# Minibinder changes against a phosphate ABC transporter substrate-binding protein

Target, a phosphate ABC transporter substrate-binding protein from Aquabacterium sp.: MIKNLQFKAMALTLAWATLVPDSQADVVVVASAKSDVSTLTQKQVTDLFLGKIRAFPNGNPAITAIIESGPLRDEFLSMVLDKTDSQARSTWSRLVFTGTGNAPKEVKDSTETKKLIAHNPNIVGVIDKSALDASVKVIFAP

Starting minibinder: SIQEELEELEKIVADELYDAYNKLGSLKDQYREAGGEEGREILKQIIINEPIFDAVKELYRQVLEAM

Here is the predicted structure of the unmutated complex.
Amino acid sequence: MIKNLQFKAMALTLAWATLVPDSQADVVVVASAKSDVSTLTQKQVTDLFLGKIRAFPNGNPAITAIIESGPLRDEFLSMVLDKTDSQARSTWSRLVFTGTGNAPKEVKDSTETKKLIAHNPNIVGVIDKSALDASVKVIFAP
Amino acid sequence: SIQEELEELEKIVADELYDAYNKLGSLKDQYREAGGEEGREILKQIIINEPIFDAVKELYRQVLEAM
Repeated sequence: MIKNLQFKAMALTLAWATLVPDSQADVVVVASAKSDVSTLTQKQVTDLFLGKIRAFPNGNPAITAIIESGPLRDEFLSMVLDKTDSQARSTWSRLVFTGTGNAPKEVKDSTETKKLIAHNPNIVGVIDKSALDASVKVIFAP
Repeated sequence: SIQEELEELEKIVADELYDAYNKLGSLKDQYREAGGEEGREILKQIIINEPIFDAVKELYRQVLEAM
């Protein structure tokens, strides 16, 4: 009697664990595979995307690109930048007005982000991990 | 109050400024990849949107000055 209850509890627990989907998009921050940009800390990524710094550690200019909408954007903003969409837009509006930093380019999806990176190796972008290929390298993963 | 209305206007105009900035940036990116008639149509949109961005930026400056 007790053994059957423990097996059912284990099976239910195991089934629950195996049925919990990994439903959140896996955001990665990427640069051109051809660039010599190194991996970045979360602080460096945050400072780049909020416009506090405008160059990679190697001194090359950095141009940031972010997905324009959807759960990938929302997860990057919350998990990496620690900002709501409204907070990020407010910061970027100030940068645009003052001209003192770079607001990110807004890009439709991961495919278009990789196209931008192919044309300008100074671009650092945000893509879904599933969109990784040989054209880009991961410089930050949360 | 007038101050509360100015604060709401500031947020609206800041969002419009950011959106105009991104619209113009996107058009310029598309223009670099386009040619022929498609490029000419994109260039027309750039010509239309540059003064819109400038006007929104000036409006934002005026809103900030009034606050």

Every structure and binding outcome here came from prediction, and none was measured.

## Candidate 1: Y18K and L64Q

Carrying Y18K and L64Q, the modelled complex appeared far less stable than that of the starting design. Y18, on the binder's first helix, had rested against target R89, W92 and E106 and hydrogen-bonded to E106. L64, on the second helix, had touched target F97. The variant could not be placed reliably on the target. Both changes put polar groups at packed positions, and either could have been responsible.

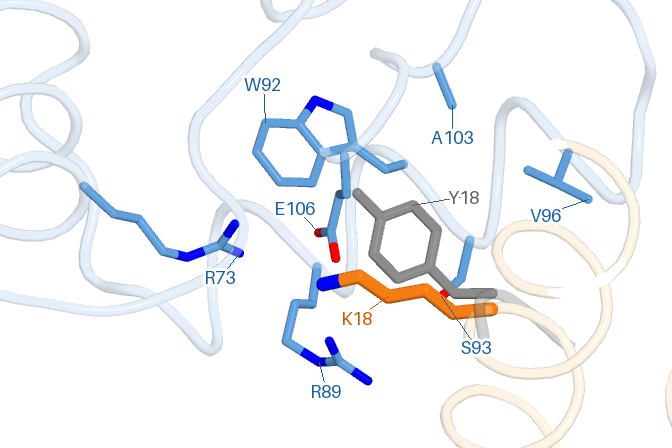
Y18K overlaid on the earlier pose near target R89, W92 and E106, with the old side chain gray, the new one orange and target residues blue. These views use one predicted model apiece and draw its polar contacts as dashes; the description keeps to bonds found in a majority of the models.

## Candidate 2: K57I and L64M

K57I and L64M were tried together, and predicted binding dropped sharply. Binder K57 and L64 had both lain against target F97, lysine presumably through its long carbon stem. Although both replacements were hydrophobic, no dependable pose emerged, and their effects could not be separated.

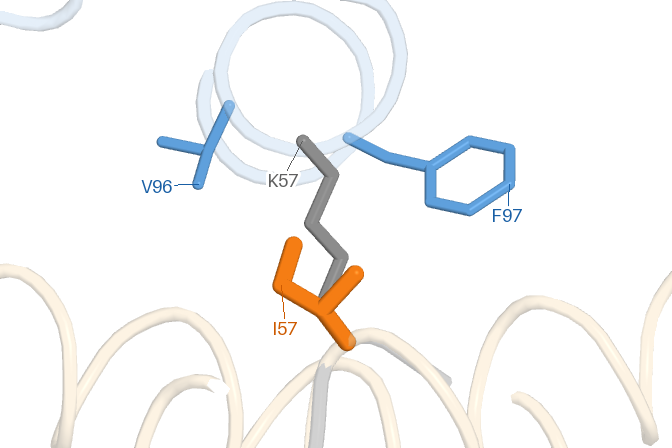
K57I overlaid on the earlier pose beside target V96 and F97.

## Candidate 3: D15T

Within the binder's first helix, D15T decreased the predicted affinity. D15 had formed a salt bridge with target R89, whereas threonine only grazed that arginine. Losing the complementary negative charge was the likely cost.

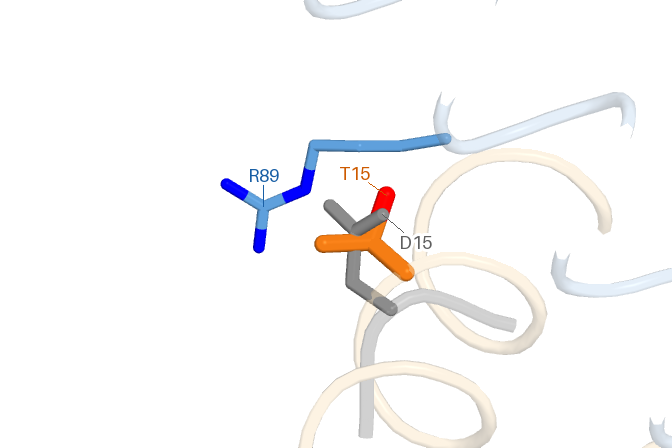
D15T beside target R89.

## Candidate 4: N22L and K57R

When N22L and K57R were made, computed binding went up. Binder L22 leaned on target E106 as asparagine had, but offered a nonpolar surface to the glutamate's carbon stem. Binder R57 stayed against target F97 and added a hydrogen bond to its backbone. Neither change could be credited from this comparison alone. Both were carried forward as the parent sequence.

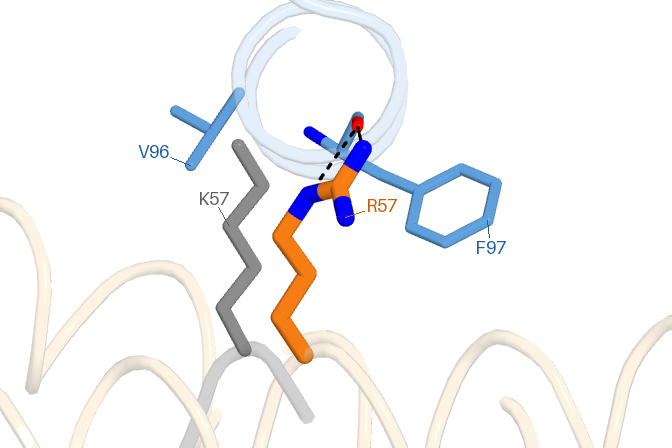
K57R beside target V96 and F97.

## Candidate 5: Y18E

According to the prediction, the Y18E variant bound far worse than the parent sequence. The binder's tyrosine had covered target R89, W92 and E106, while glutamate left the binding pose uncertain. A carboxylate might have paired with R89, but it probably suited the tryptophan poorly and repelled E106.

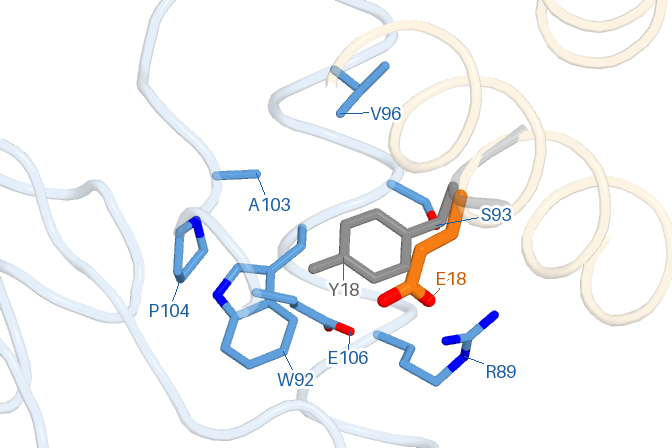
Y18E overlaid on the earlier pose near target R89, W92 and E106.

## Candidate 6: R61I

With R61I, the predicted complex appeared much less stable than with the parent sequence. R61, on the binder's second helix, had lain against target F97, and the variant had no reliable placement. Arginine can reach along an aromatic ring while keeping its charge in water, which a short, branched isoleucine presumably could not imitate.

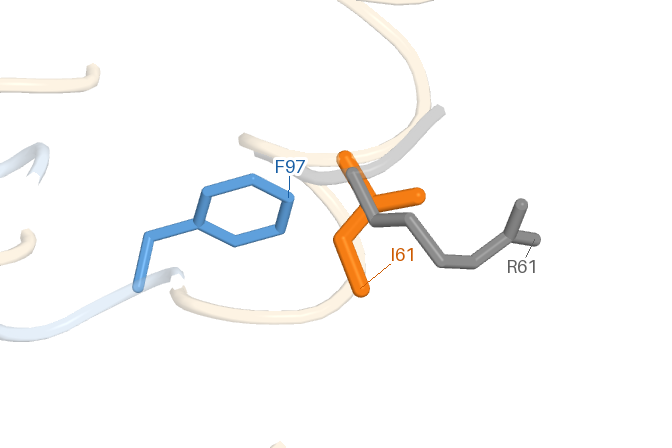
R61I beside target F97.

## Candidate 7: L17V and R57L

L17V and R57L were tried next, and binding fell steeply in the model. Binder L17 had spanned target V96 and F97, but the shorter valine reached only V96. Binder L57 still touched F97, without arginine's charge or its hydrogen bond to the backbone. Each change thus weakened the hold on the same phenylalanine, though their shares of the loss were unknown.

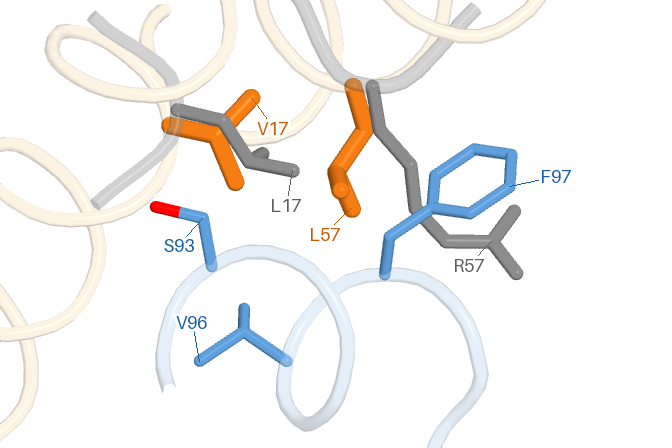
L17V and R57L near target S93, V96 and F97.

## Candidate 8: R57V

On its own, R57V greatly decreased the binder's predicted affinity. Valine kept contact with target F97 but could not hydrogen-bond to its backbone through the side chain. Hydrophobic contact alone seemed insufficient here, and arginine's length, charge or polar tip might each have mattered.

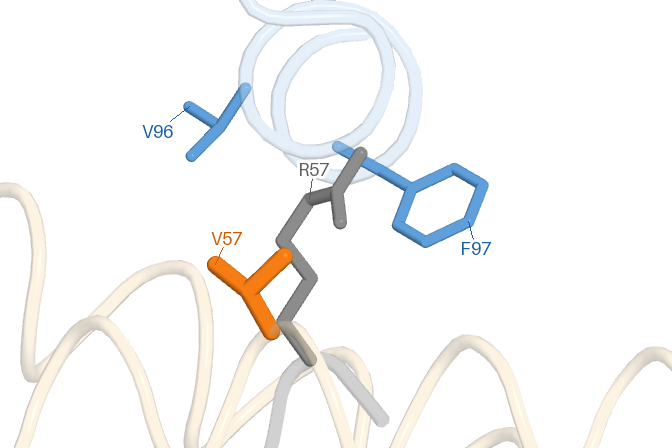
R57V beside target V96 and F97.

## Candidate 9: E10S and A14P

Making E10S and A14P sent predicted binding far down. In the parent sequence, binder E10 had a salt bridge with target R94, and binder A14 had a backbone hydrogen bond with target S93. No trustworthy pose was obtained for the variant. Serine removed the charge and proline could have distorted the first helix, so either was a plausible cause.

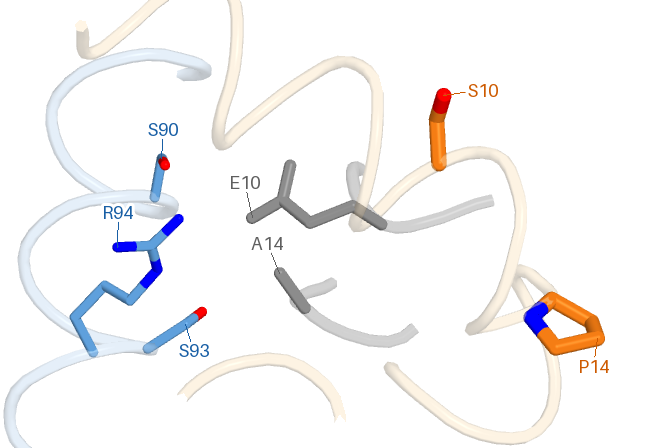
E10S and A14P overlaid on the earlier pose near target S90, S93 and R94.

## Candidate 10: R32W and L64M

The R32W and L64M variant was predicted to bind worse than the parent sequence. Binder R32 had sat near the like charge of target K105. Tryptophan removed that possible repulsion but found no lasting contact. Binder M64 also failed to maintain leucine's contact with target F97. That lost packing might have explained the decline, but the two changes were not separated.

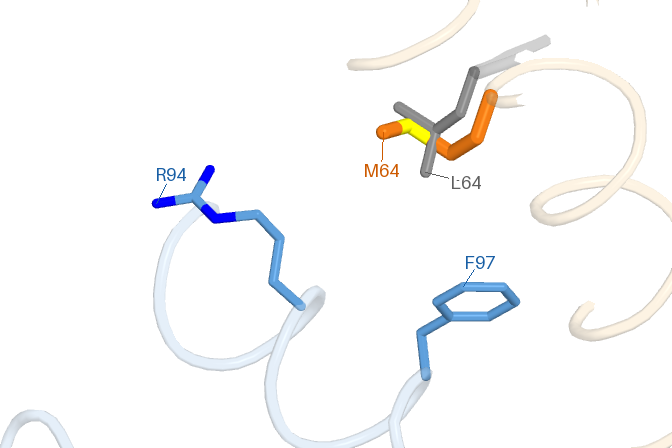
L64M near target R94 and F97.

## Candidate 11: L64F

Carrying L64F, the computed complex appeared less stable than that of the parent sequence. The binder's new ring did not settle against target F97 as leucine had. Since methionine had also lost this contact, the position seemed to depend on leucine's shape more than on hydrophobicity alone.

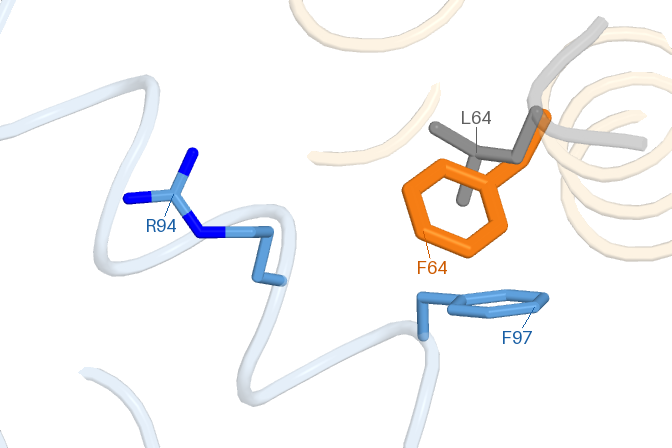
L64F near target R94 and F97.

## Candidate 12: R57Y

R57Y was tried, and modelled binding dropped heavily. Like arginine, the binder's tyrosine both packed against target F97 and hydrogen-bonded to its backbone, so the contacts did not explain the result. The loss of positive charge or of flexibility was a possible cause.

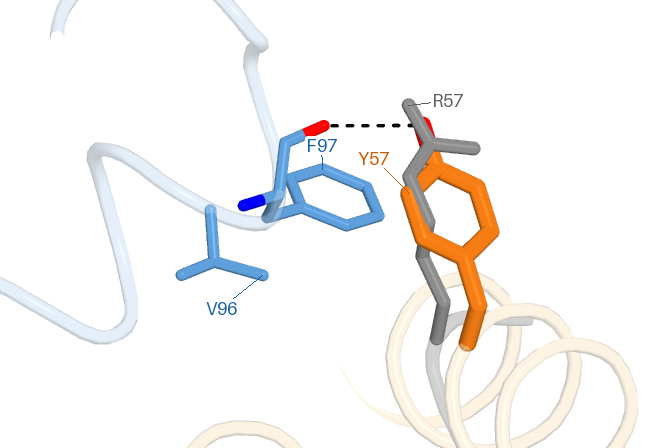
R57Y beside target V96 and F97.

## Candidate 13: R57K

Within the binder, R57K left the predicted affinity about the same. Lysine remained against target F97 without the backbone hydrogen bond. Set beside the tyrosine and valine results, this suggested that a long, flexible, positive side chain mattered more than that bond. Because this variant differed from the start only by N22L, it also pointed to N22L as the main source of the gain in candidate 4. The parent sequence kept R57.

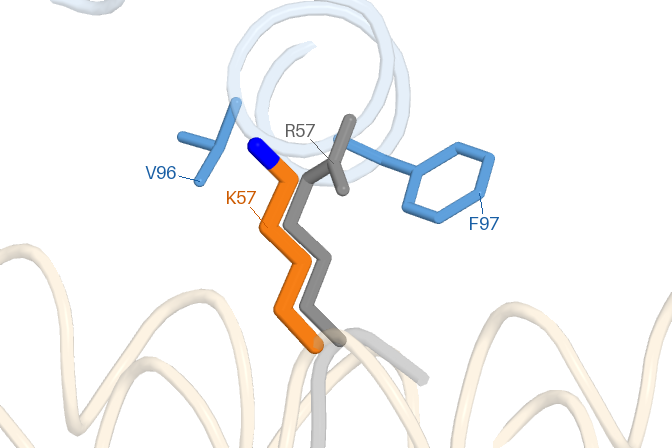
R57K beside target V96 and F97.

## Candidate 14: L22V

When L22V was made, predicted binding went up. Valine sat against target E106, as leucine had. Elsewhere, binder Y18 gained contact with target S93 and binder D29 with target L116, while binder A14 lost its backbone hydrogen bond to S93. The smaller nonpolar side chain might have let the first helix sit slightly differently. V22 entered the parent sequence.

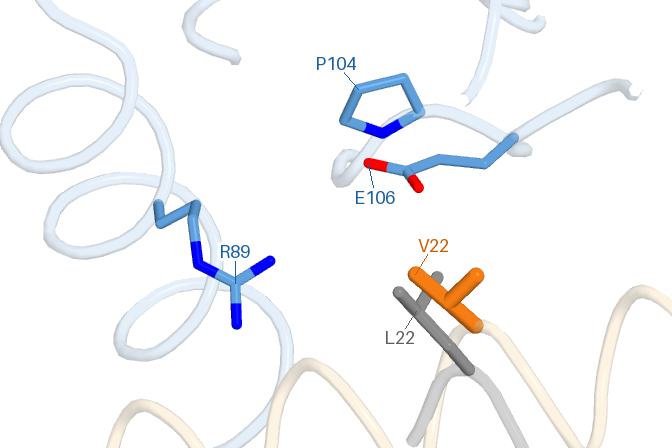
L22V near target R89, P104 and E106.

## Candidate 15: Y18L

According to the prediction, the Y18L variant bound better than the parent sequence. The binder's leucine stayed on target R89 and W92 but gave up tyrosine's contacts with S93 and E106, including the hydrogen bond to E106. Binder A14 regained its bond to target S93, binder Y21 traded a hydrogen bond to the backbone of target A103 for one to N102, and binder D29 left target L116.

Given the earlier lysine and glutamate variants, nonpolar packing on the tryptophan and the arginine's stem appeared to be what this position needed. L18 was carried forward.

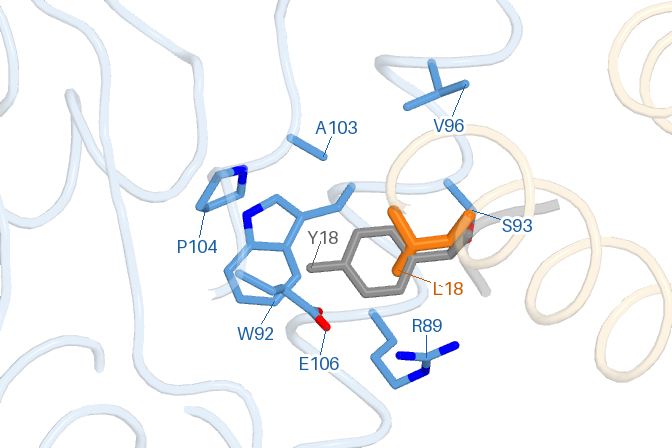
Y18L near target R89, W92, S93 and E106.

## Candidate 16: L17N

With L17N, the modelled complex appeared far less stable than with the parent sequence. Binder L17 had nestled against target V96 and F97, and the asparagine variant could not be positioned with confidence. An amide facing these nonpolar side chains would probably shed water without finding hydrogen-bond partners.

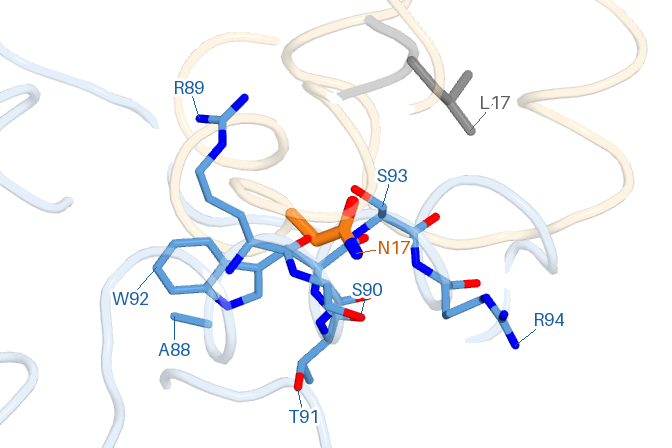
L17N overlaid on the earlier pose near target W92, S93 and R94.

## The resulting design

Candidate 15 was the best overall, differing from the start by Y18L, N22V and K57R. It was predicted to bind far better than the starting design, and its interface was modelled with confidence.

Final minibinder: SIQEELEELEKIVADELLDAYVKLGSLKDQYREAGGEEGREILKQIIINEPIFDAVRELYRQVLEAM

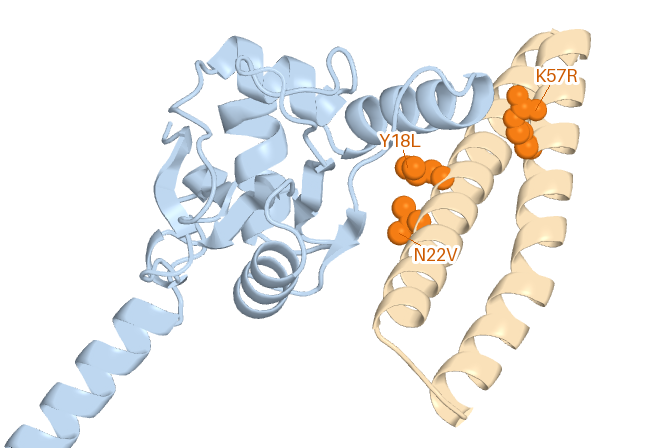
The whole final complex, with the target pale blue, the binder pale orange and the side chains at positions 18, 22 and 57 as orange spheres.

## What the predictions favor for this target

The predictions favor a close fit around target V96 and F97. Binder L17 touches both, F53 and Y21 cover V96, and R57, Y60, R61 and L64 surround F97, although positions 21, 53 and 60 were never varied. Leucine is preferred at 17 and 64, arginine or lysine at 57, and arginine over isoleucine at 61.

Along the binder's first helix, the models favor modest nonpolar side chains: leucine at 18 against target R89 and W92, and valine at 22 against target E106. Acidic binder residues meet the target's positive charges, with D15 and D19 at R89, E10 at R94 and D29 at K105. Of these, only D15 was changed alone, and predicted binding suffered.

The predictions argue against a charge at binder position 18, a polar residue at 17, loss of the acid at 15, phenylalanine at 64, and hydrophobic or aromatic substitutes for the long basic residues at 57 and 61. Proline at 14 is also suspect, though it was tested only alongside another change. An extra hydrogen bond is a poor guide by itself, since shape and charge appeared to count for more at both 18 and 57.